# Reshaping a nanobody against a protein adenylyltransferase

The target is a protein adenylyltransferase, possibly just one domain of it: MTERDEVLLVLKREVIGVKDRFGVKRIGLFGSVVRNEANHTSDLDILIEFDPATVSYQKYLDLEKFLQSLFTRPVEIVTTDGVSSYILPAISREVIWI

The starting binder is a 124-residue nanobody: AVQLQASGGGFVQPGGSLRLSCAASGFTLSDYGTGWFRQAPGKEREFVSYIAVNYGIPYYADSVKGRFTISRDNSKNTVYLQMNSLRAEDTATYYCAKNNGLYFGPGLRGMDYWGQGTQVTVSS

Computed backbone of the complex, before any changes:
Amino acid sequence: MTERDEVLLVLKREVIGVKDRFGVKRIGLFGSVVRNEANHTSDLDILIEFDPATVSYQKYLDLEKFLQSLFTRPVEIVTTDGVSSYILPAISREVIWI
Amino acid sequence: AVQLQASGGGFVQPGGSLRLSCAASGFTLSDYGTGWFRQAPGKEREFVSYIAVNYGIPYYADSVKGRFTISRDNSKNTVYLQMNSLRAEDTATYYCAKNNGLYFGPGLRGMDYWGQGTQVTVSS
């Protein structure tokens, strides 16, 4: 089982709770782990789309802490509301939505 | 010459209002998320507010929600922080910052460029 597959299993297990607790519409995995180019020190790049009706700074912080608690490597959160138009196409081509 | 210039600070009585400005030169501010942070003497710099690059989604610290409003005027390459119902605990140096375009969260970790601060003092 690849590192990607292991990460996806964890995220799939948690996705309903993540959406409900943190007001998340979608959660996805992208970056080197998705491309199977990661080593044991590679960050986990996670794409988050918040529900704009309920988004808050506290939910962002709580989500970051929660996702980091699931993995021993650093978790980096990118939000759909914050991703630039220069980067979004590359992320969209590789992202695996949970 | 990339610059972020924070301005609009001053002395105000409790319950008063101020509007801070964060004006950018040398880059297009709307290509990045922009945040306001504050630091009182002897305390760590803390998050106040952030406006995301897409659709202007605002984020607020709980301590300022309902009292402060962040906004962006792209024609002036400027982000504003309207501060109403000011309290003594809002006294701090206020800094604006932009994220690096790769790490799009509102937190300190994503900010790669900081303007000079502007002082806000709330006192009777």

The site includes a target loop running from Thr80 to Tyr86, a strand carrying Glu76 and Val78, and a helix presenting Tyr57 and Tyr60. The binder's CDR2 loop gathers around target Asp81, while its CDR3 stretches from target Ile87 across to the helix.

Residues are numbered sequentially along each chain, not by an antibody scheme. Each step modifies the best design so far, called the incumbent. All structures and outcomes here are computed, not measured.

## Glycine 101 to leucine

Binder Gly101, in CDR3, only grazes target Ile87. After the substitution, the binder is predicted to hold the target about as tightly as before, so the starting design stays. Leucine merely brushes target Ser84 and Ile87, probably burying too little surface to matter.

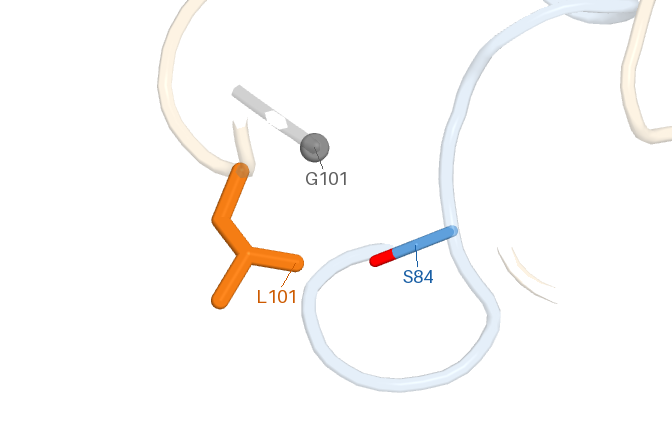
Glycine 101 to leucine beside target Ser84, with the old residue gray, the new one orange and the target blue. The close-ups each come from a single predicted structure, whose polar contacts are dashed; a bond that most other predictions lack is treated as absent in the text.

## Glycine 107 to arginine

Further along CDR3, Gly107 makes glancing contact with target Tyr57. With arginine there, the modelled complex appears more stable, and this design becomes the incumbent.

Arg107 lies against Tyr60, Leu61 and Glu64 of the target helix and forms a salt bridge with Glu64. Its hydrocarbon stem and positive tip likely suit a hydrophobic patch bordered by an acid.

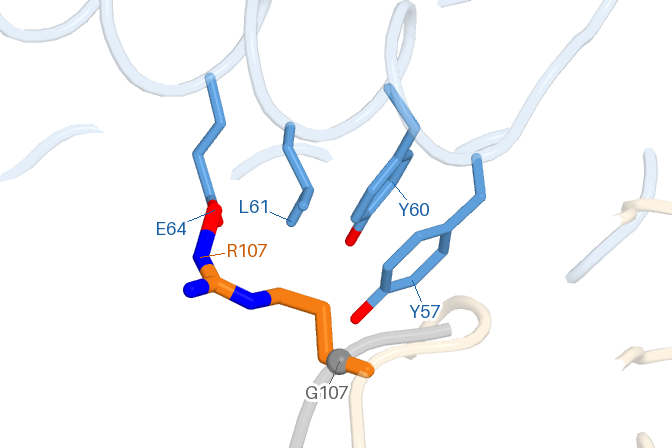
Glycine 107 to arginine, with target Tyr57, Tyr60, Leu61 and Glu64.

## Asparagine 54 to arginine, leucine 102 to tyrosine, tyrosine 103 to phenylalanine

In CDR2, Asn54 hydrogen-bonds to the target backbone at Thr80, Asp81 and Val83. In CDR3, Leu102 skims target Ile87 and Tyr103 rests on target Val78. Predicted binding goes down with these substitutions, and the incumbent stays.

Arg54 keeps the backbone bonds, Tyr102 meets target Val78 and Ile87, and Phe103 moves to target Thr79 and Gly82. Binder Tyr55 leaves target Asp81, but other contacts form, so the decline has no clear explanation.

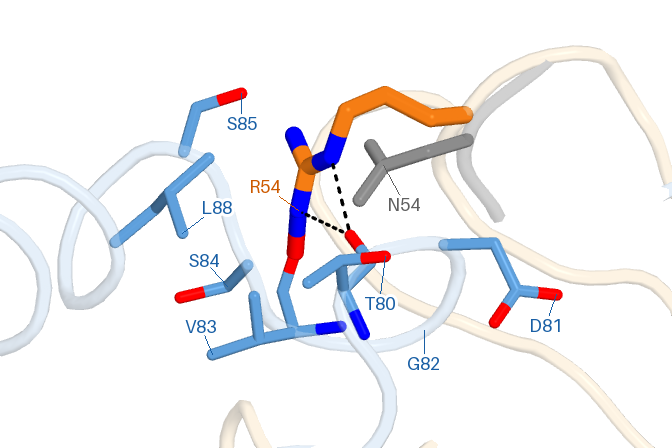
Asparagine 54 to arginine, with target Thr80, Asp81 and Val83.

## Asparagine 54 to arginine, isoleucine 57 to threonine, phenylalanine 104 to glutamine

Binder Asn54 bonds to the target loop's backbone, nearby Ile57 leans on target Pro52 and Asp81, and Phe104 just reaches target Gly82. The computed change in binding is an increase, and all three substitutions carry forward.

Arg54 lies against target Asp81 and Val83, Thr57 hydrogen-bonds to Asp81, and Gln104 pairs its backbone with that of target Gly82. Better polar pairing with the loop may help, though no single substitution can take the credit.

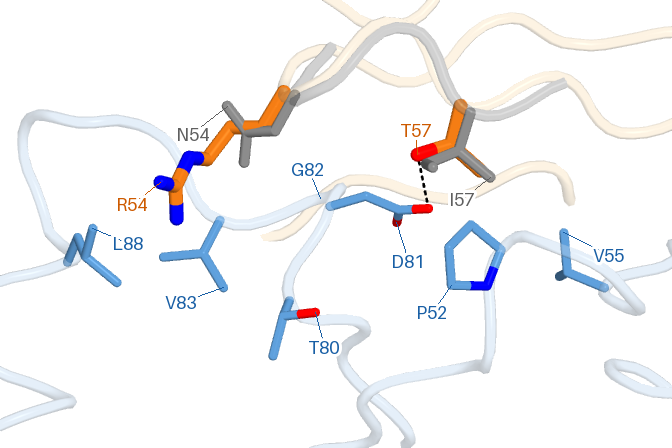
Asparagine 54 to arginine and isoleucine 57 to threonine, with target Pro52, Asp81 and Val83.

## Threonine 57 to tyrosine

Binder Thr57 touches and hydrogen-bonds to target Asp81. When tyrosine is introduced, predicted binding weakens, so threonine stays. The ring rests on target Pro52 and Asp81 without that bond, perhaps because its hydroxyl sits too far out.

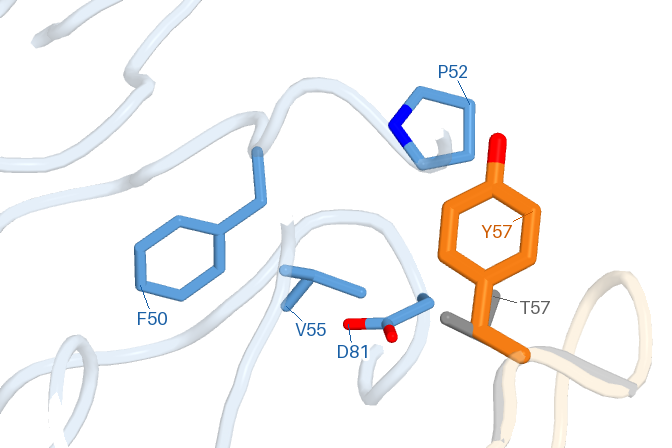
Threonine 57 to tyrosine, with target Phe50, Pro52, Val55 and Asp81.

## Valine 53 to histidine

Val53, in CDR2, sits against target Gly82. After the substitution, the binder is expected to hold on more loosely than the incumbent, and the variant is set aside.

His53 keeps that contact and bonds to the backbone of target Val83. However, binder Arg54 loses its packing against Val83 and binder Tyr103 leaves target Ile91, which may outweigh the gain.

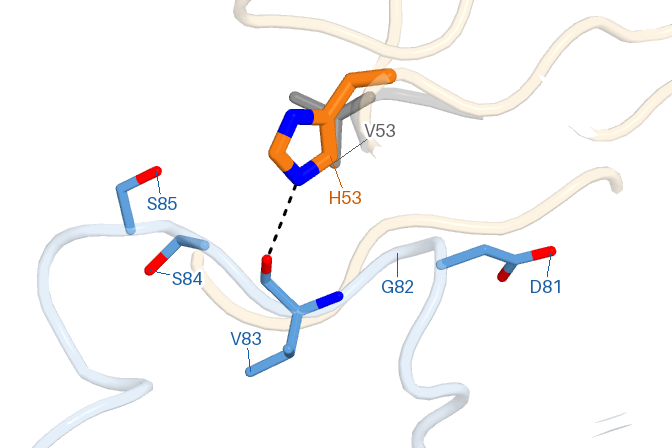
Valine 53 to histidine, with target Gly82 and Val83.

## Valine 53 to tryptophan, arginine 54 to asparagine, proline 58 to threonine

In CDR2, Val53 contacts target Gly82, Arg54 contacts target Asp81 and Val83, and Pro58 grazes target Val55. Carrying these substitutions, the modelled complex appears far less stable than the incumbent, and none is kept.

Trp53 spreads from target Gly82 to Ser85, Asn54 bonds to the loop backbone, and Thr58 finds no lasting partner. Binder Tyr59 loses its packing against target Asp81. Accommodating the bulky tryptophan may strain CDR2, but its effect is not isolated.

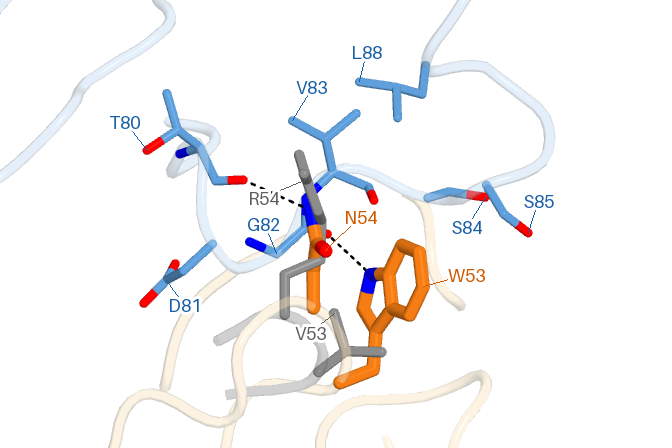
Valine 53 to tryptophan and arginine 54 to asparagine, along target Thr80 to Ser85.

## Leucine 102 to isoleucine, proline 106 to leucine, arginine 107 to leucine

Binder Leu102 meets target Ile87. Binder Pro106 and Arg107 cover target Tyr57 and Tyr60, with the arginine also reaching target Leu61 and Glu64. Predicted binding falls, and the incumbent stands.

Leu106 preserves the proline's contacts, but Ile102 hardly reaches target Ile87 and Leu107 retains only target Tyr60. Losing the salt bridge to Glu64 is one plausible cost.

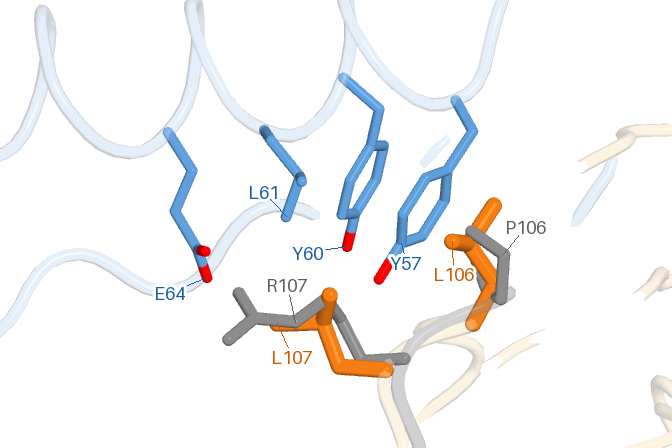
Arginine 107 to leucine and proline 106 to leucine, with target Tyr57, Tyr60 and Glu64.

## Arginine 54 to tryptophan, tyrosine 59 to isoleucine, arginine 107 to asparagine

Binder Arg54 and Tyr59 both hydrogen-bond to target Asp81, while Arg107 pairs with target Glu64. The computed change in binding is a large decrease, and the set is dropped.

The binder cannot be placed reliably, so its new contacts are unknown. Isoleucine lacks the hydroxyl and asparagine the charge, which could loosen the loop and helix contacts at once.

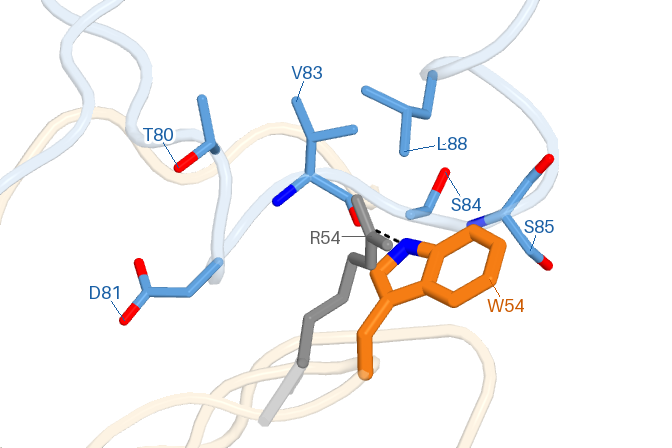
Arginine 54 to tryptophan, with target Thr80, Asp81 and Val83.

## Tyrosine 55 to asparagine, proline 106 to tyrosine, arginine 107 to tyrosine

Tyr55, in CDR2, touches target Asp81, and binder Pro106 and Arg107 line the target helix. When these substitutions enter the incumbent, predicted binding is greatly weakened, so they are discarded.

No trustworthy arrangement of the complex emerges. Two large rings might crowd the helix, and neither can form a salt bridge, but this is conjecture.

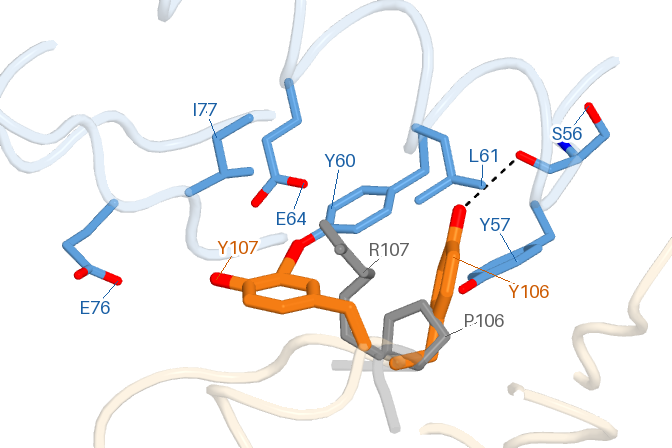
Arginine 107 to tyrosine and proline 106 to tyrosine, with target Tyr57, Tyr60 and Glu64.

## Valine 53 to histidine, leucine 102 to tyrosine, glutamine 104 to phenylalanine

Binder Val53 and Gln104 both contact target Gly82, and Leu102 rests on target Ile87. After these substitutions, the binder is predicted to grip more tightly, and it becomes the incumbent.

The binder shifts on the target. His53 bonds to the backbone of target Val83, Tyr102 covers target Phe30, Val78 and Ile87, and Phe104 meets target Tyr57, Tyr60 and Thr79. Binder Thr57 releases target Asp81, but CDR1 joins in: its Tyr32 settles against target Ser84 and Tyr86, and its Asp31 hydrogen-bonds to Tyr86.

Histidine 53 alone was unfavorable, so either its companions outweigh the cost or the shifted arrangement suits it better.

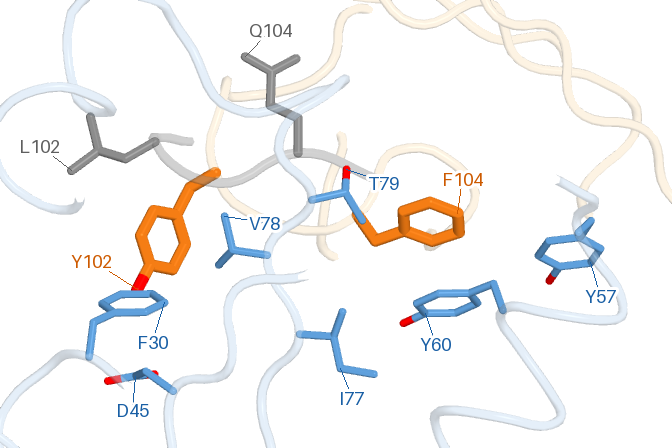
Leucine 102 to tyrosine and glutamine 104 to phenylalanine, with target Phe30, Tyr57, Tyr60 and Val78.

## Tyrosine 32 to isoleucine

Binder Tyr32 lies against target Ser84 and Tyr86. With isoleucine, the modelled complex appears much less stable, and the incumbent remains. Ile32 makes no persistent target contact, suggesting that a short, branched side chain cannot span the gap.

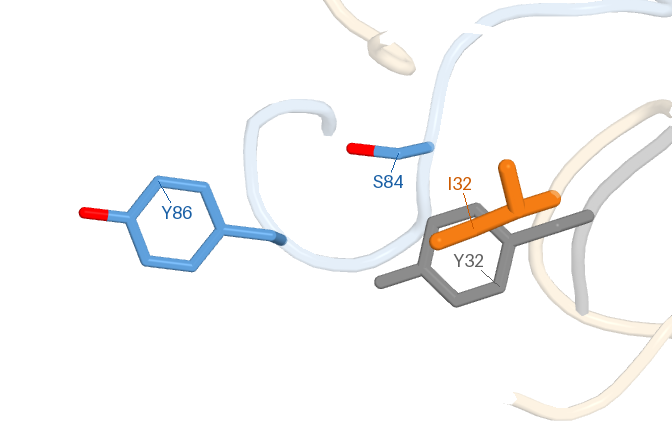
Tyrosine 32 to isoleucine, with target Ser84 and Tyr86.

## Glycine 101 to proline, tyrosine 102 to glycine, phenylalanine 104 to glutamine

Binder Gly101 shares a backbone hydrogen bond with target Ser84. Tyr102 covers target Phe30, Val78 and Ile87, and Phe104 touches target Tyr57, Tyr60 and Thr79. Predicted binding is down against the incumbent, which stays.

Pro101 still bonds to Ser84, Gly102 only brushes Ile87, and Gln104 turns to target Gly82 and Ser84. Binder Asp31 and Tyr32 lose their target contacts, so part of the cost may be paid in CDR1.

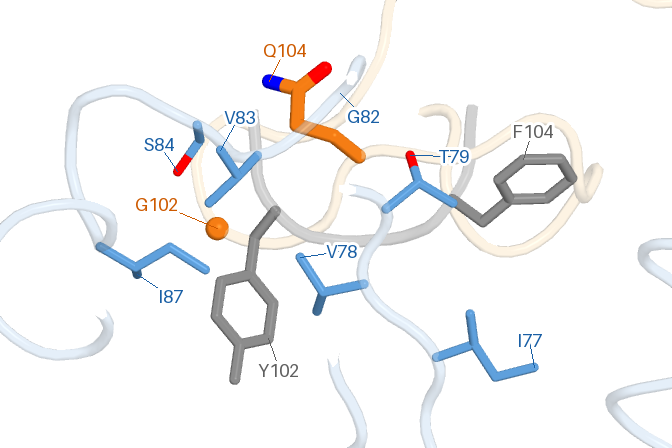
Phenylalanine 104 to glutamine and tyrosine 102 to glycine, with target Val78, Gly82, Ser84 and Ile87.

## Histidine 53 to tyrosine

Binder His53 sits on target Gly82 and bonds to the backbone of Val83. The computed effect on binding is a steep decrease, so histidine stays. The variant has no dependable placement to interpret, though the longer tyrosine may fit poorly so close to the target backbone.

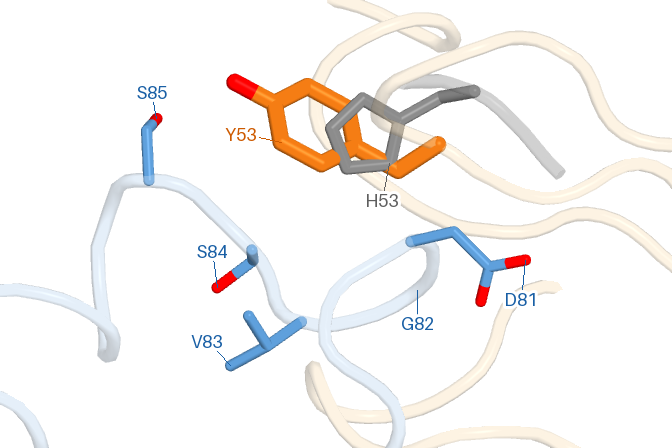
Histidine 53 to tyrosine, with target Gly82, Val83 and Ser84.

## Tyrosine 32 to histidine

This step puts a smaller ring where binder Tyr32 meets target Ser84 and Tyr86. Once it is introduced, predicted binding is much weaker, and tyrosine is retained. His32 finds no steady partner, and binder Asp31 loses its bond to Tyr86. Aromatic character alone seems insufficient.

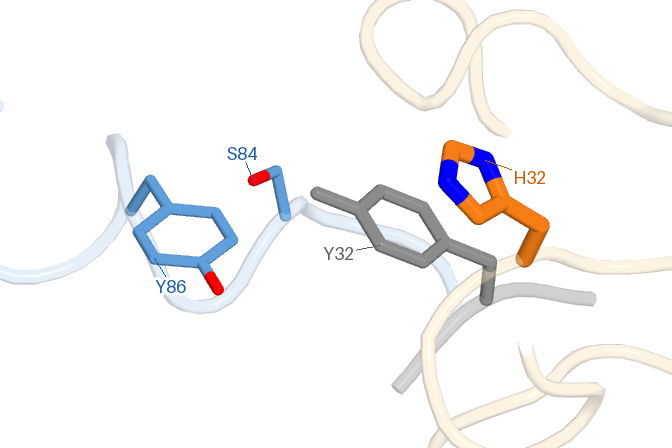
Tyrosine 32 to histidine, with target Ser84 and Tyr86.

## Tyrosine 32 to arginine

Here a long, charged side chain replaces the binder ring facing target Ser84 and Tyr86. The binder is expected to hold on far more loosely, leaving the incumbent in place. Arg32 only skims Ser84. Arginine can stack on aromatic rings, but apparently does not do so with Tyr86.

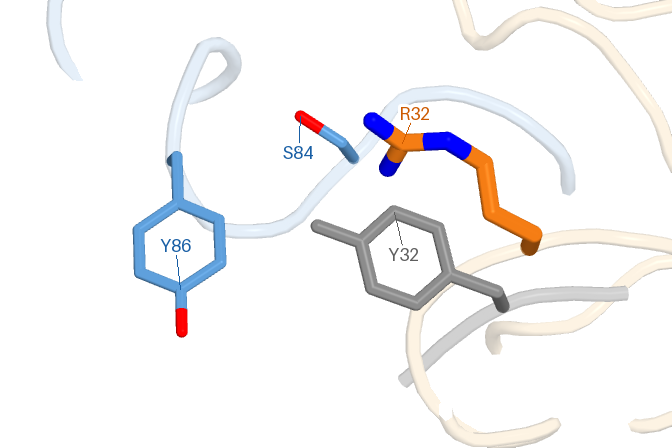
Tyrosine 32 to arginine, with target Ser84 and Tyr86.

## Tyrosine 32 to methionine

Binder Tyr32, against target Ser84 and Tyr86, gives way to a flexible hydrophobic residue. The modelled complex appears far less stable, and the substitution is dropped. Met32 keeps the Ser84 contact but misses Tyr86. All four replacements share that loss, which points to ring against ring packing as the likely contribution.

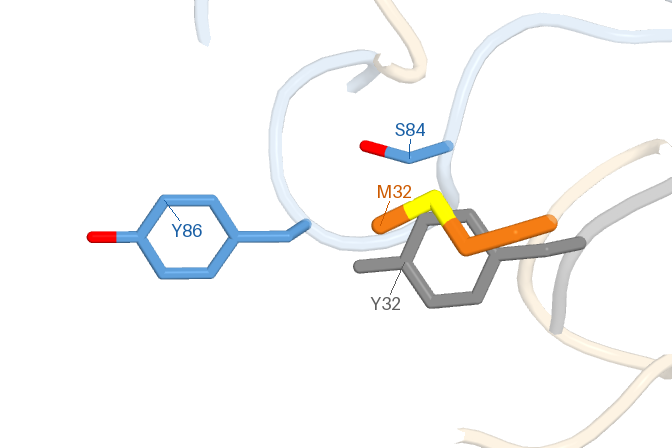
Tyrosine 32 to methionine, with target Ser84 and Tyr86.

## Histidine 53 to leucine

Binder His53 contacts target Gly82 and the Val83 backbone. With leucine, predicted binding drops sharply, and the incumbent stands.

Leu53 makes a backbone bond with target Asp81 and leans on Ser84, while binder Asp31 and Tyr32 disengage. Histidine's bond to Val83 may help position the target loop for CDR1 in this design.

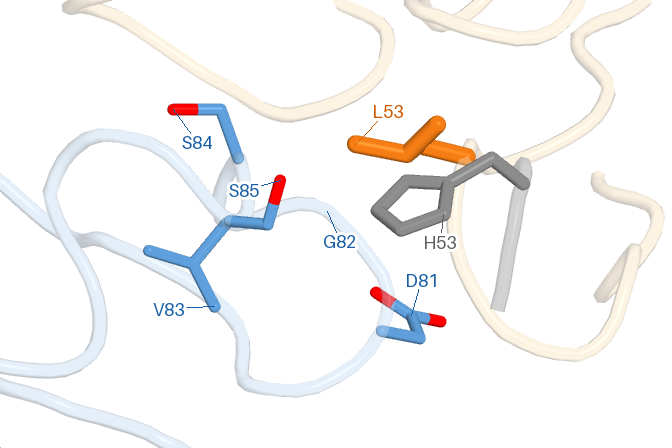
Histidine 53 to leucine, along target Asp81 to Ser85.

## Tyrosine 102 to glycine

Binder Tyr102 covers target Phe30, Val78 and Ile87. When its side chain is removed, predicted binding improves, making this the incumbent.

Gly102 only grazes target Ile77, Val78 and Ile87, but neighboring Tyr103 now reaches target Phe30 and hydrogen-bonds to target Asp45. Glycine probably gives it the room or flexibility to do so. That seems to outweigh the lost packing of binder Phe104 against the helix and the lost bond from binder Asp31 to target Tyr86. The same substitution was part of an unfavorable trio earlier, showing how companions can mask a benefit.

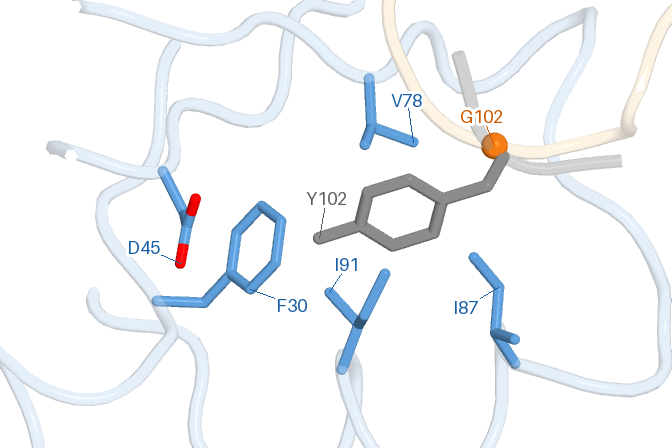
Tyrosine 102 to glycine, with target Phe30, Asp45, Val78 and Ile87.

## The resulting design

The best design overall is: AVQLQASGGGFVQPGGSLRLSCAASGFTLSDYGTGWFRQAPGKEREFVSYIAHRYGTPYYADSVKGRFTISRDNSKNTVYLQMNSLRAEDTATYYCAKNNGGYFGPRLRGMDYWGQGTQVTVSS

It is predicted to bind far better than the start. It carries valine 53 to histidine, asparagine 54 to arginine, isoleucine 57 to threonine, leucine 102 to glycine and glycine 107 to arginine, with position 104 back at phenylalanine.

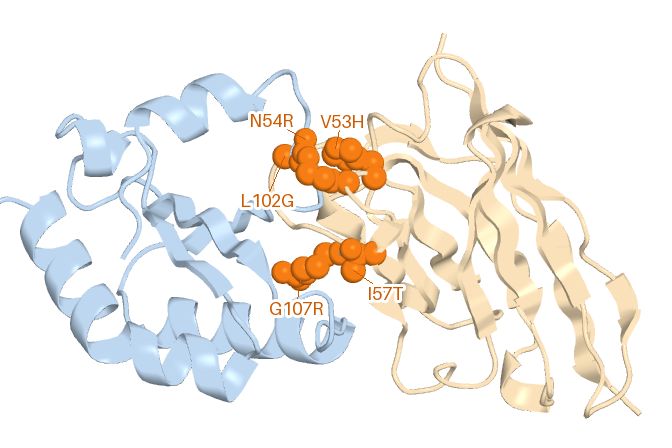
The whole final complex, with the target pale blue, the binder pale orange and side chains that differ from the start as orange spheres.

## What this target wants from a binder

Along the target loop, the predictions favor tyrosine at binder position 32, against target Ser84 and Tyr86, supported by a network of hydrogen bonds. Binder His53, Arg54 and Gly101 bond to the loop's backbone, and Tyr59 to target Asp81. His53 depends on context, and the benefit of Arg54 is never isolated.

At the target helix, they favor arginine at binder position 107, long enough to lie across target Tyr60 and Leu61 and pair with Glu64. Binder Pro106 and framework Phe47 cover target Tyr57. Over the strands, they favor glycine at 102 beside a tyrosine at 103 that can reach target Phe30 and Asp45, while binder Phe104 pairs its backbone with target Ile77.

The predictions argue against replacing binder Tyr32, placing tyrosine or leucine at 53, or placing tyrosine at 57. Tryptophan at 53 and replacements of Arg107 also fare poorly, though only in combinations. Extra bulk is no guarantee of better predicted binding here, so judge each side chain also by the contacts it lets its neighbors make.